Nanobody design against a Pneumocystis deaminase domain

The target is a CMP/dCMP-type deaminase domain-containing protein from Pneumocystis. The site spans helical residues and their adjoining loops, and the binder is a 126-residue nanobody. All structures and binding effects here are computed, not measured.

Target sequence: MNQQTDEYFMKEAIKEANKCTPTKKAFCVGAVIVKNGKIESRGFSRELPNNTHAEECALMKLPDIKIAISAEMYTTMEPCSIRLSGKLPCVNRIIYSGIKRVVFGVKEPNTFVKCTGMSTLRKHGIEVKFIQKMEKECLNIAQQGHS

Starting nanobody: QVQLQESGGGLVQAGGSLTLSCAVSGLTLDNYLFGWFRQAPGKEREFVAAIIWLHGRTYYTDSVKGRFTISRDNAKNTVFLQMNSLKPEDTAVYYCAALRSENLLYYDDENAYAYWGQGTQVTVSS

Here is the predicted structure of the unmutated complex.
Amino acid sequence: MNQQTDEYFMKEAIKEANKCTPTKKAFCVGAVIVKNGKIESRGFSRELPNNTHAEECALMKLPDIKIAISAEMYTTMEPCSIRLSGKLPCVNRIIYSGIKRVVFGVKEPNTFVKCTGMSTLRKHGIEVKFIQKMEKECLNIAQQGHS
Amino acid sequence: QVQLQESGGGLVQAGGSLTLSCAVSGLTLDNYLFGWFRQAPGKEREFVAAIIWLHGRTYYTDSVKGRFTISRDNAKNTVFLQMNSLKPEDTAVYYCAALRSENLLYYDDENAYAYWGQGTQVTVSS
């Protein structure tokens, strides 16, 4: 994927993030799943019940999980490797799905636990790309409602 | 009932090749990873290789990379371990095991695996 194609799909993930209802204690994140240049699914933070993450929503909304095999995911924020709720981490869902490449816009901010989402994905053979030029935009959207 | 049945073990000369098979029944295979572990006499059981059934991504311990290949055949519900360039230190009982996809991050931890076969002996002579 060239840089301009990645930027296009990241802008689509940003559109999804803008659908989130802002809140003080959660990030607004958007994700899209792309296969053969086509968006196959979209998701945003808390779109589905039970405090779902954007990546989780995008994967759950696929009509067939096998569509994710060798697909690419664009997400505005680094996928989580740890969930305090005990729910399945997003990196586990991404690895299980067979997504081959993840592009993200901003690293997940940490205060207590070092986020290892990108390193975990790489250890499991998934290509990872950070689009640093879009970092400020992704962060600003993620922190909507953080006063 | 869940069954994992290994076969294909035996005696082989150093430098030779052997293919192990693991026939799986009683599971929805797309929800599992499958691993090969081995245990040499007097040693702890160690991770060899694993495969995600759904899409075929593989993992290997360093000592077997380039020599062993894990694979699966969807039509036969069977996991394979192709072992090439065998060395005397590969001598062990080889076990097939199944790991729930929810625990895939622990693919190299024997304690995370839910189901185990009975093992098949591989002996590599000089």
């Amino acid at each position: 994927m060239n840089q301009q194609t990645d930027e296009y799909f990241m802008k689509e993930a940003i559109k999804e993030a803008n659908k989130c209802t802002p809140t003080k204690k959660a990030f607004c994140v958007g994700a899209v799943i792309v296969k053969n240049g086509k968006i196959e699914s979209r998701g945003f933070s808390r779109e589905l019940p039970n405090n779902t993450h954007a990546e989780e929503c995008a994967l759950m909304k696929l009509p067939d999980i096998k569509i994710a095999i060798s697909a690419e995911m664009y997400t505005t924020m680094e996928p989580c490797s740890i969930r305090l709720s005990g729910k399945l981490p997003c990196v586990n869902r991404i690895i299980y799905s067979g997504i081959k490449r993840v592009v993200f816009g901003v690293k997940e901010p940490n205060t207590f636990v070092k986020c290892t989402g990108m390193s975990t994905l790489r250890k499991h053979g998934i290509e990872v790309k950070f689009i640093q030029k879009m970092e400020k935009e992704c962060l600003n959207i993620a922190q909507q409602g953080h006063s | 009932q869940v069954q994992l049945q290994e076969s294909g073990g035996g005696l082989v000369q150093a430098g030779g090749s052997l293919t192990l098979s693991c026939a799986v029944s009683g599971l929805t295979l797309d929800n599992y990873l499958f691993g090969w572990f081995r245990q040499a006499p007097g040693k702890e059981r160690e991770f060899v290789a694993a495969i995600i059934w759904l899409h075929g991504r593989t993992y290997y311990t360093d000592s077997v990379k380039g020599r062993f290949t894990i694979s699966r055949d969807n039509a036969k519900n069977t996991v394979f371990l192709q072992m090439n360039s065998l060395k005397p230190e590969d001598t062990a009982v080889y076990y097939c095991a199944a790991l729930r996809s929810e625990n895939l991050l622990y693919y190299d931890d024997e304690n995370a695996y839910a189901y185990w076969g009975q093992g098949t002996q591989v002996t590599v002579s000089s």

Numbering is sequential along each chain, with no antibody scheme applied. At the start, CDR1 meets target Lys66 and Tyr96, CDR2 reaches from there to target His124, and CDR3 lies against target Asn92, Ile95, Tyr96 and His124. Every mutation is in the nanobody, and each variant is compared with its parent, the best design so far.

L54K is predicted to render the binder far less potent. In CDR2, Leu54 packs against target Lys66 and Tyr96, while the variant has no reliable pose. A positive charge beside the target's lysine is a plausible cause.

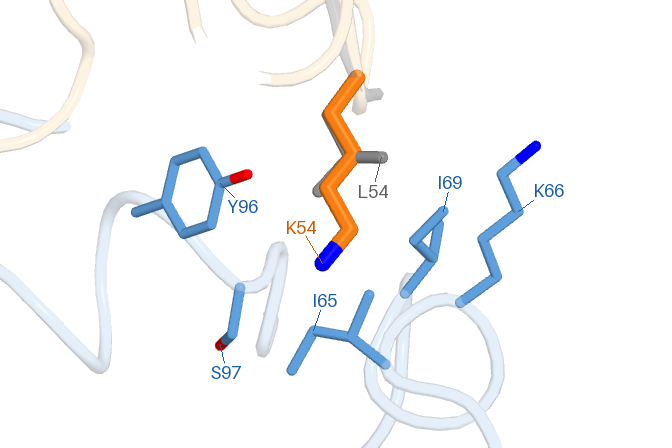
L54K overlaid on the parent's pose near target Lys66 and Tyr96, with the old side chain gray, the new one orange and target residues blue. These views use one predicted model apiece and draw its polar contacts as dashes; the text goes by what most predictions agree on, which may be fewer bonds.

D30S/S101D/E102S against the parent: a large predicted advantage to the parent. Binder positions 30 and 101 keep their backbone hydrogen bonds, and 102 remains marginal, but Ser30 cannot form Asp30's salt bridge to target Lys66. That loss may contribute, though it is not isolated.

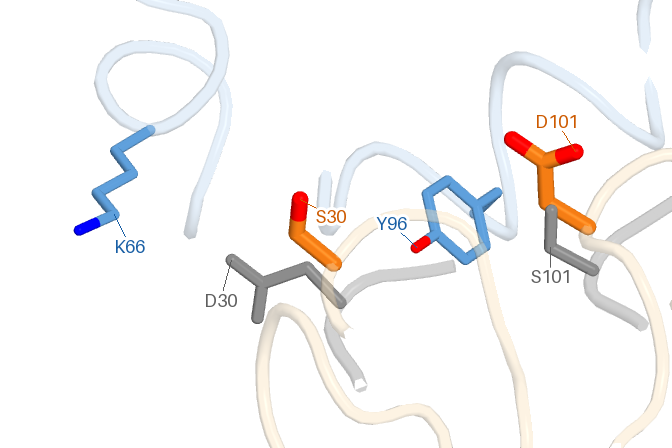
D30S and S101D beside target Lys66 and Tyr96.

The S101V variant shows reduced predicted binding. Valine keeps this CDR3 position against target Tyr96, but its backbone hydrogen bond to target Asn92 disappears, as does binder Leu104's packing there. The branched side chain may displace the loop.

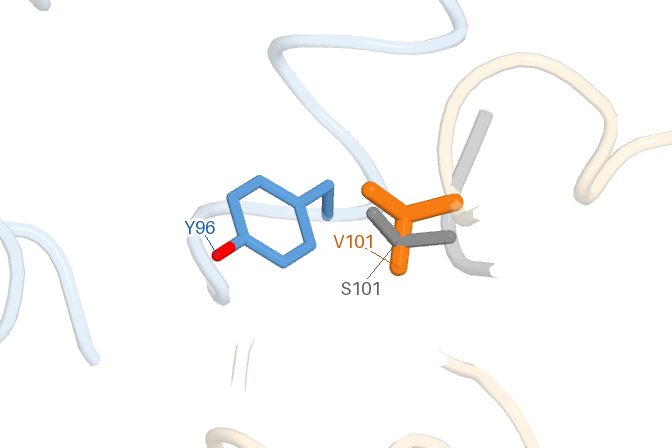
S101V beside target Tyr96.

Y59I makes the binder much less potent in the prediction. In CDR2, Tyr59 both packs against and hydrogen-bonds to target His124. Isoleucine is shorter, branched near the backbone and nonpolar, but without a dependable pose it is unclear which difference matters.

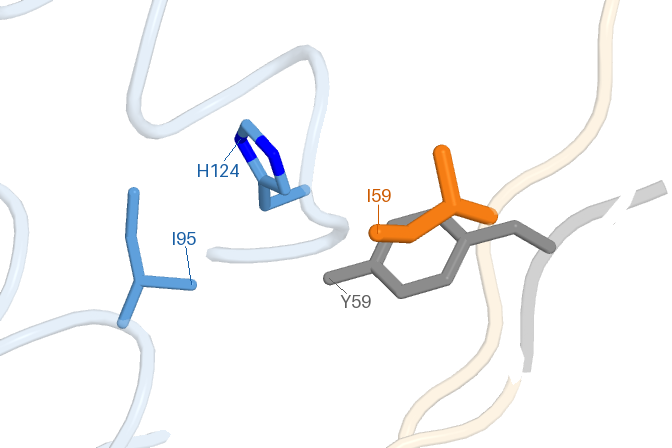
Y59I near target Ile95 and His124.

R57Y/Y59F versus the parent: the prediction strongly favors the parent. Binder Arg57 hydrogen-bonds to the backbone of target His124, and Tyr59's hydroxyl offers that residue a second bond. The variant gives up both the guanidinium and that hydroxyl, and finds no convincing pose.

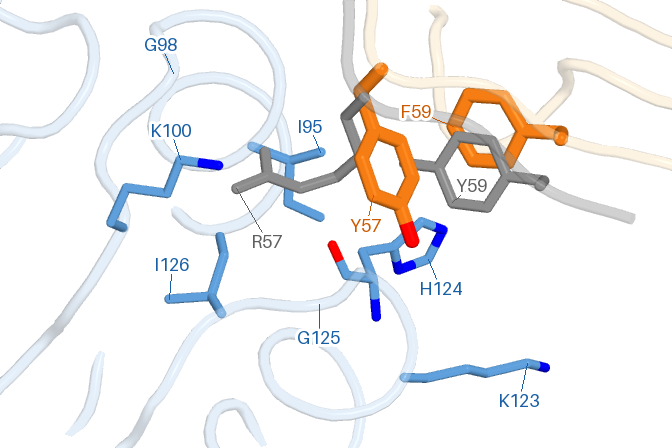
R57Y/Y59F near target Gly98, Lys100 and His124.

The H55S/L104N variant shows sharply reduced predicted binding. Binder His55 packs on target Ile69 and Gly98 and hydrogen-bonds to the backbone of Ile95 and Tyr96, while binder Leu104 covers target Asn92, Ile95 and Tyr96. Smaller or more polar replacements probably leave this surface poorly filled, and the pose becomes uncertain.

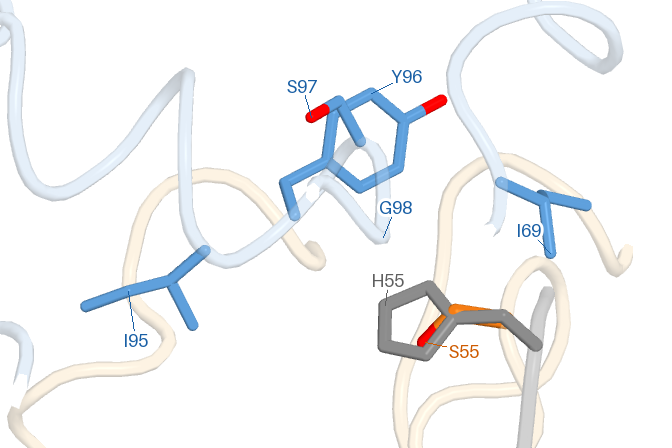
H55S near target Ile69, Ile95, Tyr96 and Gly98.

D30E/S101N/Y107V is expected to render the binder far less potent. It lengthens the acid facing target Lys66, enlarges the serine beside target Tyr96 and removes a CDR3 ring from target His124. No reliable pose remains to tell these effects apart.

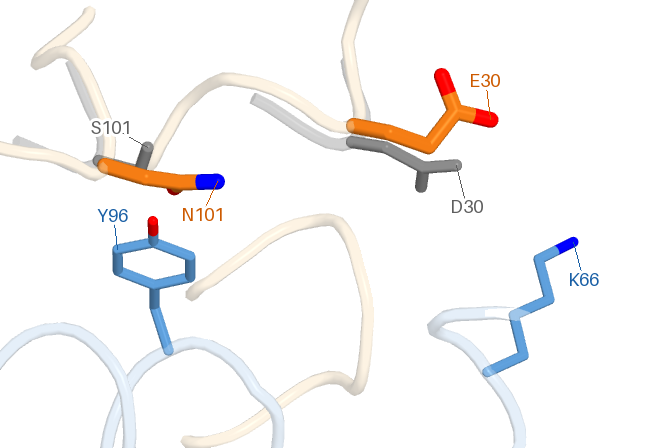
D30E and S101N near target Lys66 and Tyr96.

L54F against the parent: a predicted advantage to the variant. Phe54 keeps leucine's contacts with target Lys66 and Tyr96 and adds Ile65, Ile69 and Ser97. The broader ring appears to fill this largely hydrophobic patch better, and the variant becomes the parent.

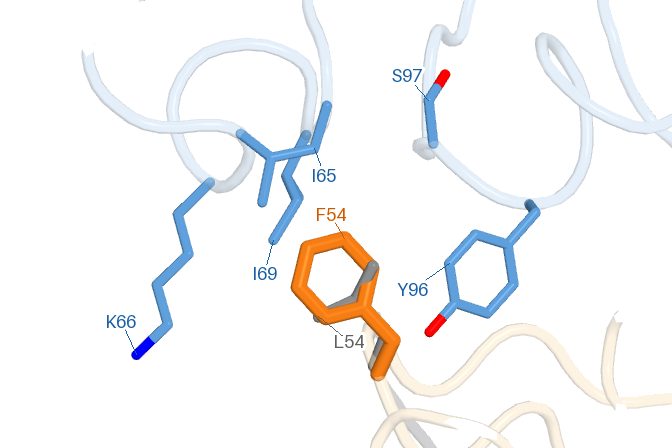
L54F among target Ile65, Lys66, Ile69, Tyr96 and Ser97.

The Y59L/L105I/Y107F variant shows greatly reduced predicted binding. All three original side chains pack against target His124. Reshaping them together may disturb that cluster, although the variant's pose is too uncertain to show how.

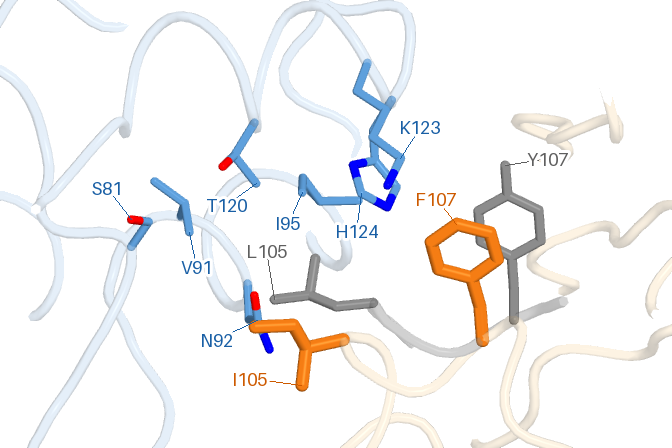
L105I and Y107F near target Asn92, Thr120 and His124.

N103Y/L105I leaves the binder much less potent by prediction. In CDR3, position 103 makes no lasting contact as either residue, and Ile105 only grazes target Asn92, Ile95 and His124, where leucine rested against His124. The backbone bond to target Asn92 moves from binder Ser101 to Glu102, suggesting a shifted loop.

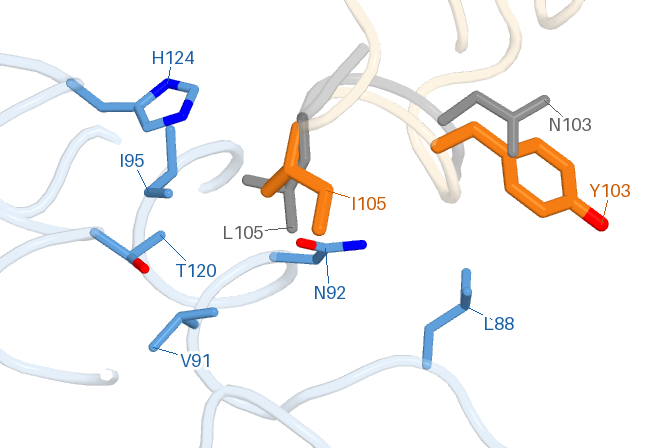
N103Y/L105I near target Asn92, Ile95 and His124.

Y107F versus the parent: the parent has the predicted advantage. Either ring packs against target His124, so the contacts do not explain the cost of removing the hydroxyl.

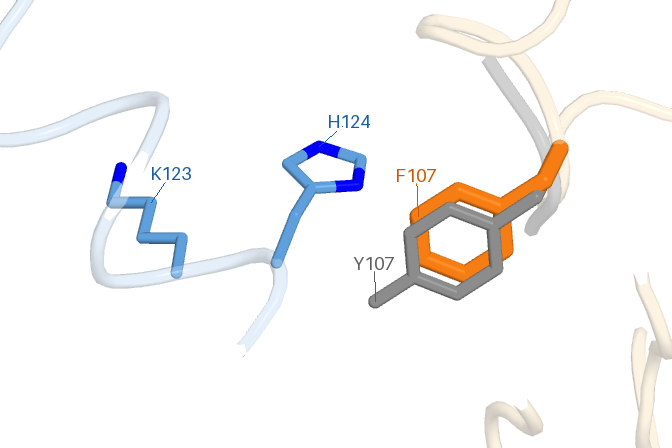
Y107F beside target Lys123 and His124.

The Y59L/N103Y variant shows far weaker predicted binding and no trustworthy pose. It removes binder Tyr59's ring and hydrogen bond from target His124, and adds bulk at a CDR3 position that had no stable contact.

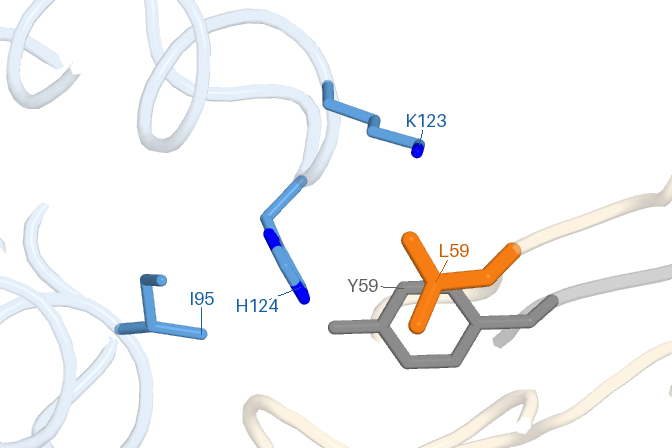
Y59L near target Ile95, Lys123 and His124.

Y59L/N103Y/L105I is predicted to render the binder more potent. Leu59 still packs on target His124, without the hydrogen bond, and Tyr103 just brushes target Asn92. Ile105 leaves His124 to pack against target Asn92 and Thr120, with a backbone bond to Asn92. Binder Arg57 also leaves His124, bonding instead to the backbone of target Gly98 and Ile99. Since Y59L/N103Y and N103Y/L105I each fare badly on the same parent, the gain seems to depend on the combination, perhaps through a joint repacking of CDR2 and CDR3. This variant becomes the parent.

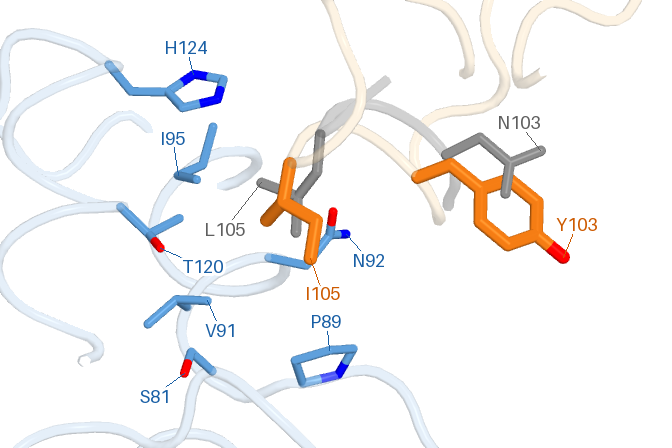
N103Y and L105I near target Pro89, Val91, Asn92 and Thr120.

F54M/D108H against the parent: a wide predicted margin for the parent. The variant gives up Phe54's ring against target Ile65, Lys66, Ile69 and Tyr96, along with the salt bridge that CDR3 Asp108 makes to target Lys123. Either loss could account for the unreliable pose.

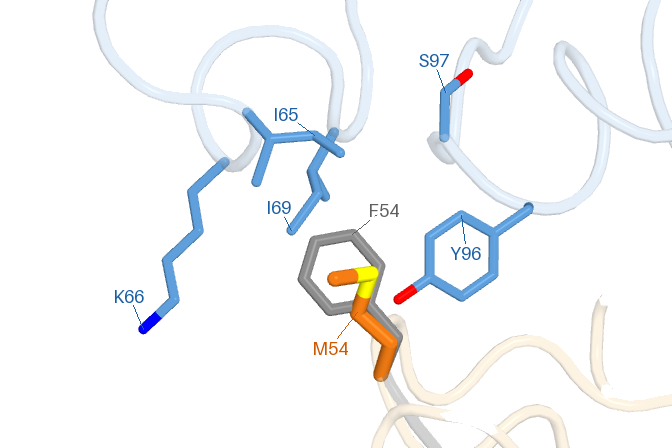
F54M overlaid on the parent's pose near target Ile65, Lys66, Ile69 and Tyr96.

The Y106D/Y107F variant shows improved predicted binding and becomes the parent. Position 106 has no persistent contact before or after, and Phe107 packs on target Lys123 and His124 as tyrosine did. The gains lie elsewhere in CDR3: Glu102 makes a backbone bond to target Arg83, Tyr103 packs against that arginine, and Ile105 reaches target Pro89. Asp106 may help the loop settle, but Y107F alone was tested only on an earlier parent, so the credit cannot be divided.

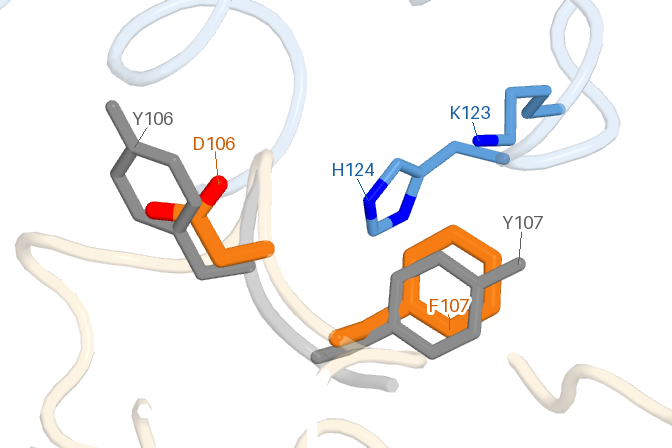
Y106D/Y107F near target Lys123 and His124.

F107N leaves predicted potency about the same, and the parent is kept. Asn107 retains packing on target His124 and adds a hydrogen bond to it, while contact with target Lys123 is lost, as is binder Ile105's contact with target Pro89. These changes may roughly cancel.

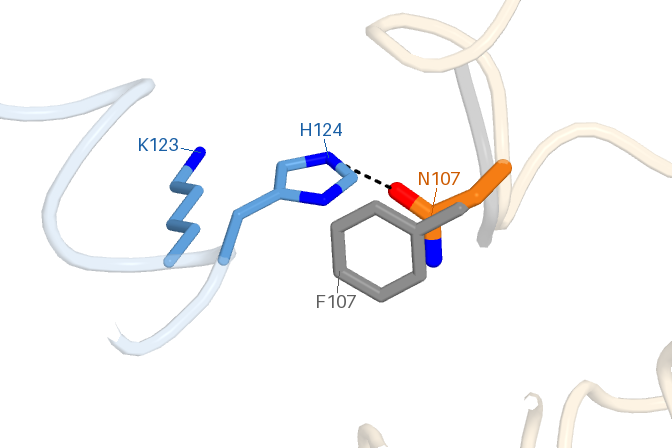
F107N beside target Lys123 and His124.

R57Y/S101Y/D108K versus the parent: the prediction heavily favors the parent. The variant replaces the arginine bonded to the backbone of target Gly98 and Ile99, puts a large ring beside target Tyr96 and reverses the charge facing target Lys123. Each is a plausible liability, and no credible pose emerges.

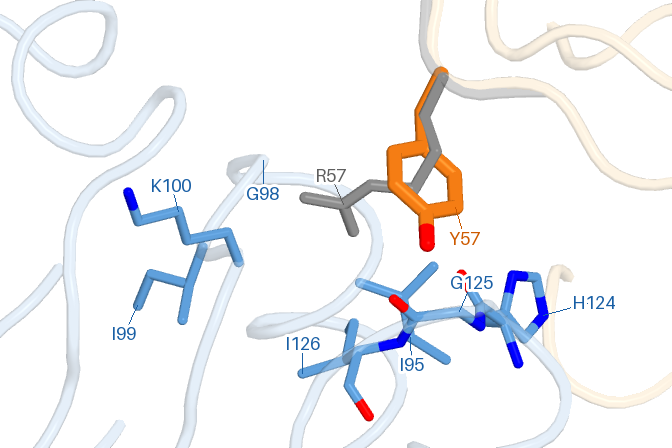
R57Y overlaid on the parent's pose near target Gly98, Ile99 and Lys100.

The best design carries L54F/Y59L/N103Y/L105I/Y106D/Y107F. It is predicted to bind far better than the starting nanobody, with a confidently modelled interface.

Final nanobody: QVQLQESGGGLVQAGGSLTLSCAVSGLTLDNYLFGWFRQAPGKEREFVAAIIWFHGRTLYTDSVKGRFTISRDNAKNTVFLQMNSLKPEDTAVYYCAALRSEYLIDFDDENAYAYWGQGTQVTVSS

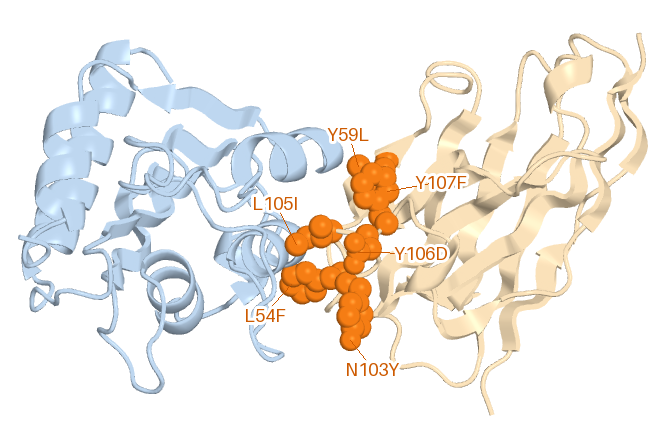
The final complex, with the target pale blue, the binder pale orange and side chains that differ from the start as orange spheres.

The predictions favor a binder that covers the surface around target Tyr96 and extends to Asn92 and His124. The clearest single preference is phenylalanine at binder position 54, against target Ile65, Lys66, Ile69 and Tyr96. They also favor keeping binder His55 and Arg57 for bonds to the target backbone, a small serine at 101, hydrophobic Leu104 over target Ile95, and acidic Asp108 opposite target Lys123. Of these, only position 101 was changed alone. Binder Asp30 keeps its backbone bond to target Tyr96, though its starting salt bridge is absent from the final model.

Toward target His124, the preferences depend on context. Binder Leu59, Tyr103 and Ile105 are favored as a set, and Asp106 with Phe107 as a pair, after which asparagine serves about as well at 107. The predictions argue against lysine at 54, larger residues at 101, and changing Tyr59 or Leu105 without the rest of that set.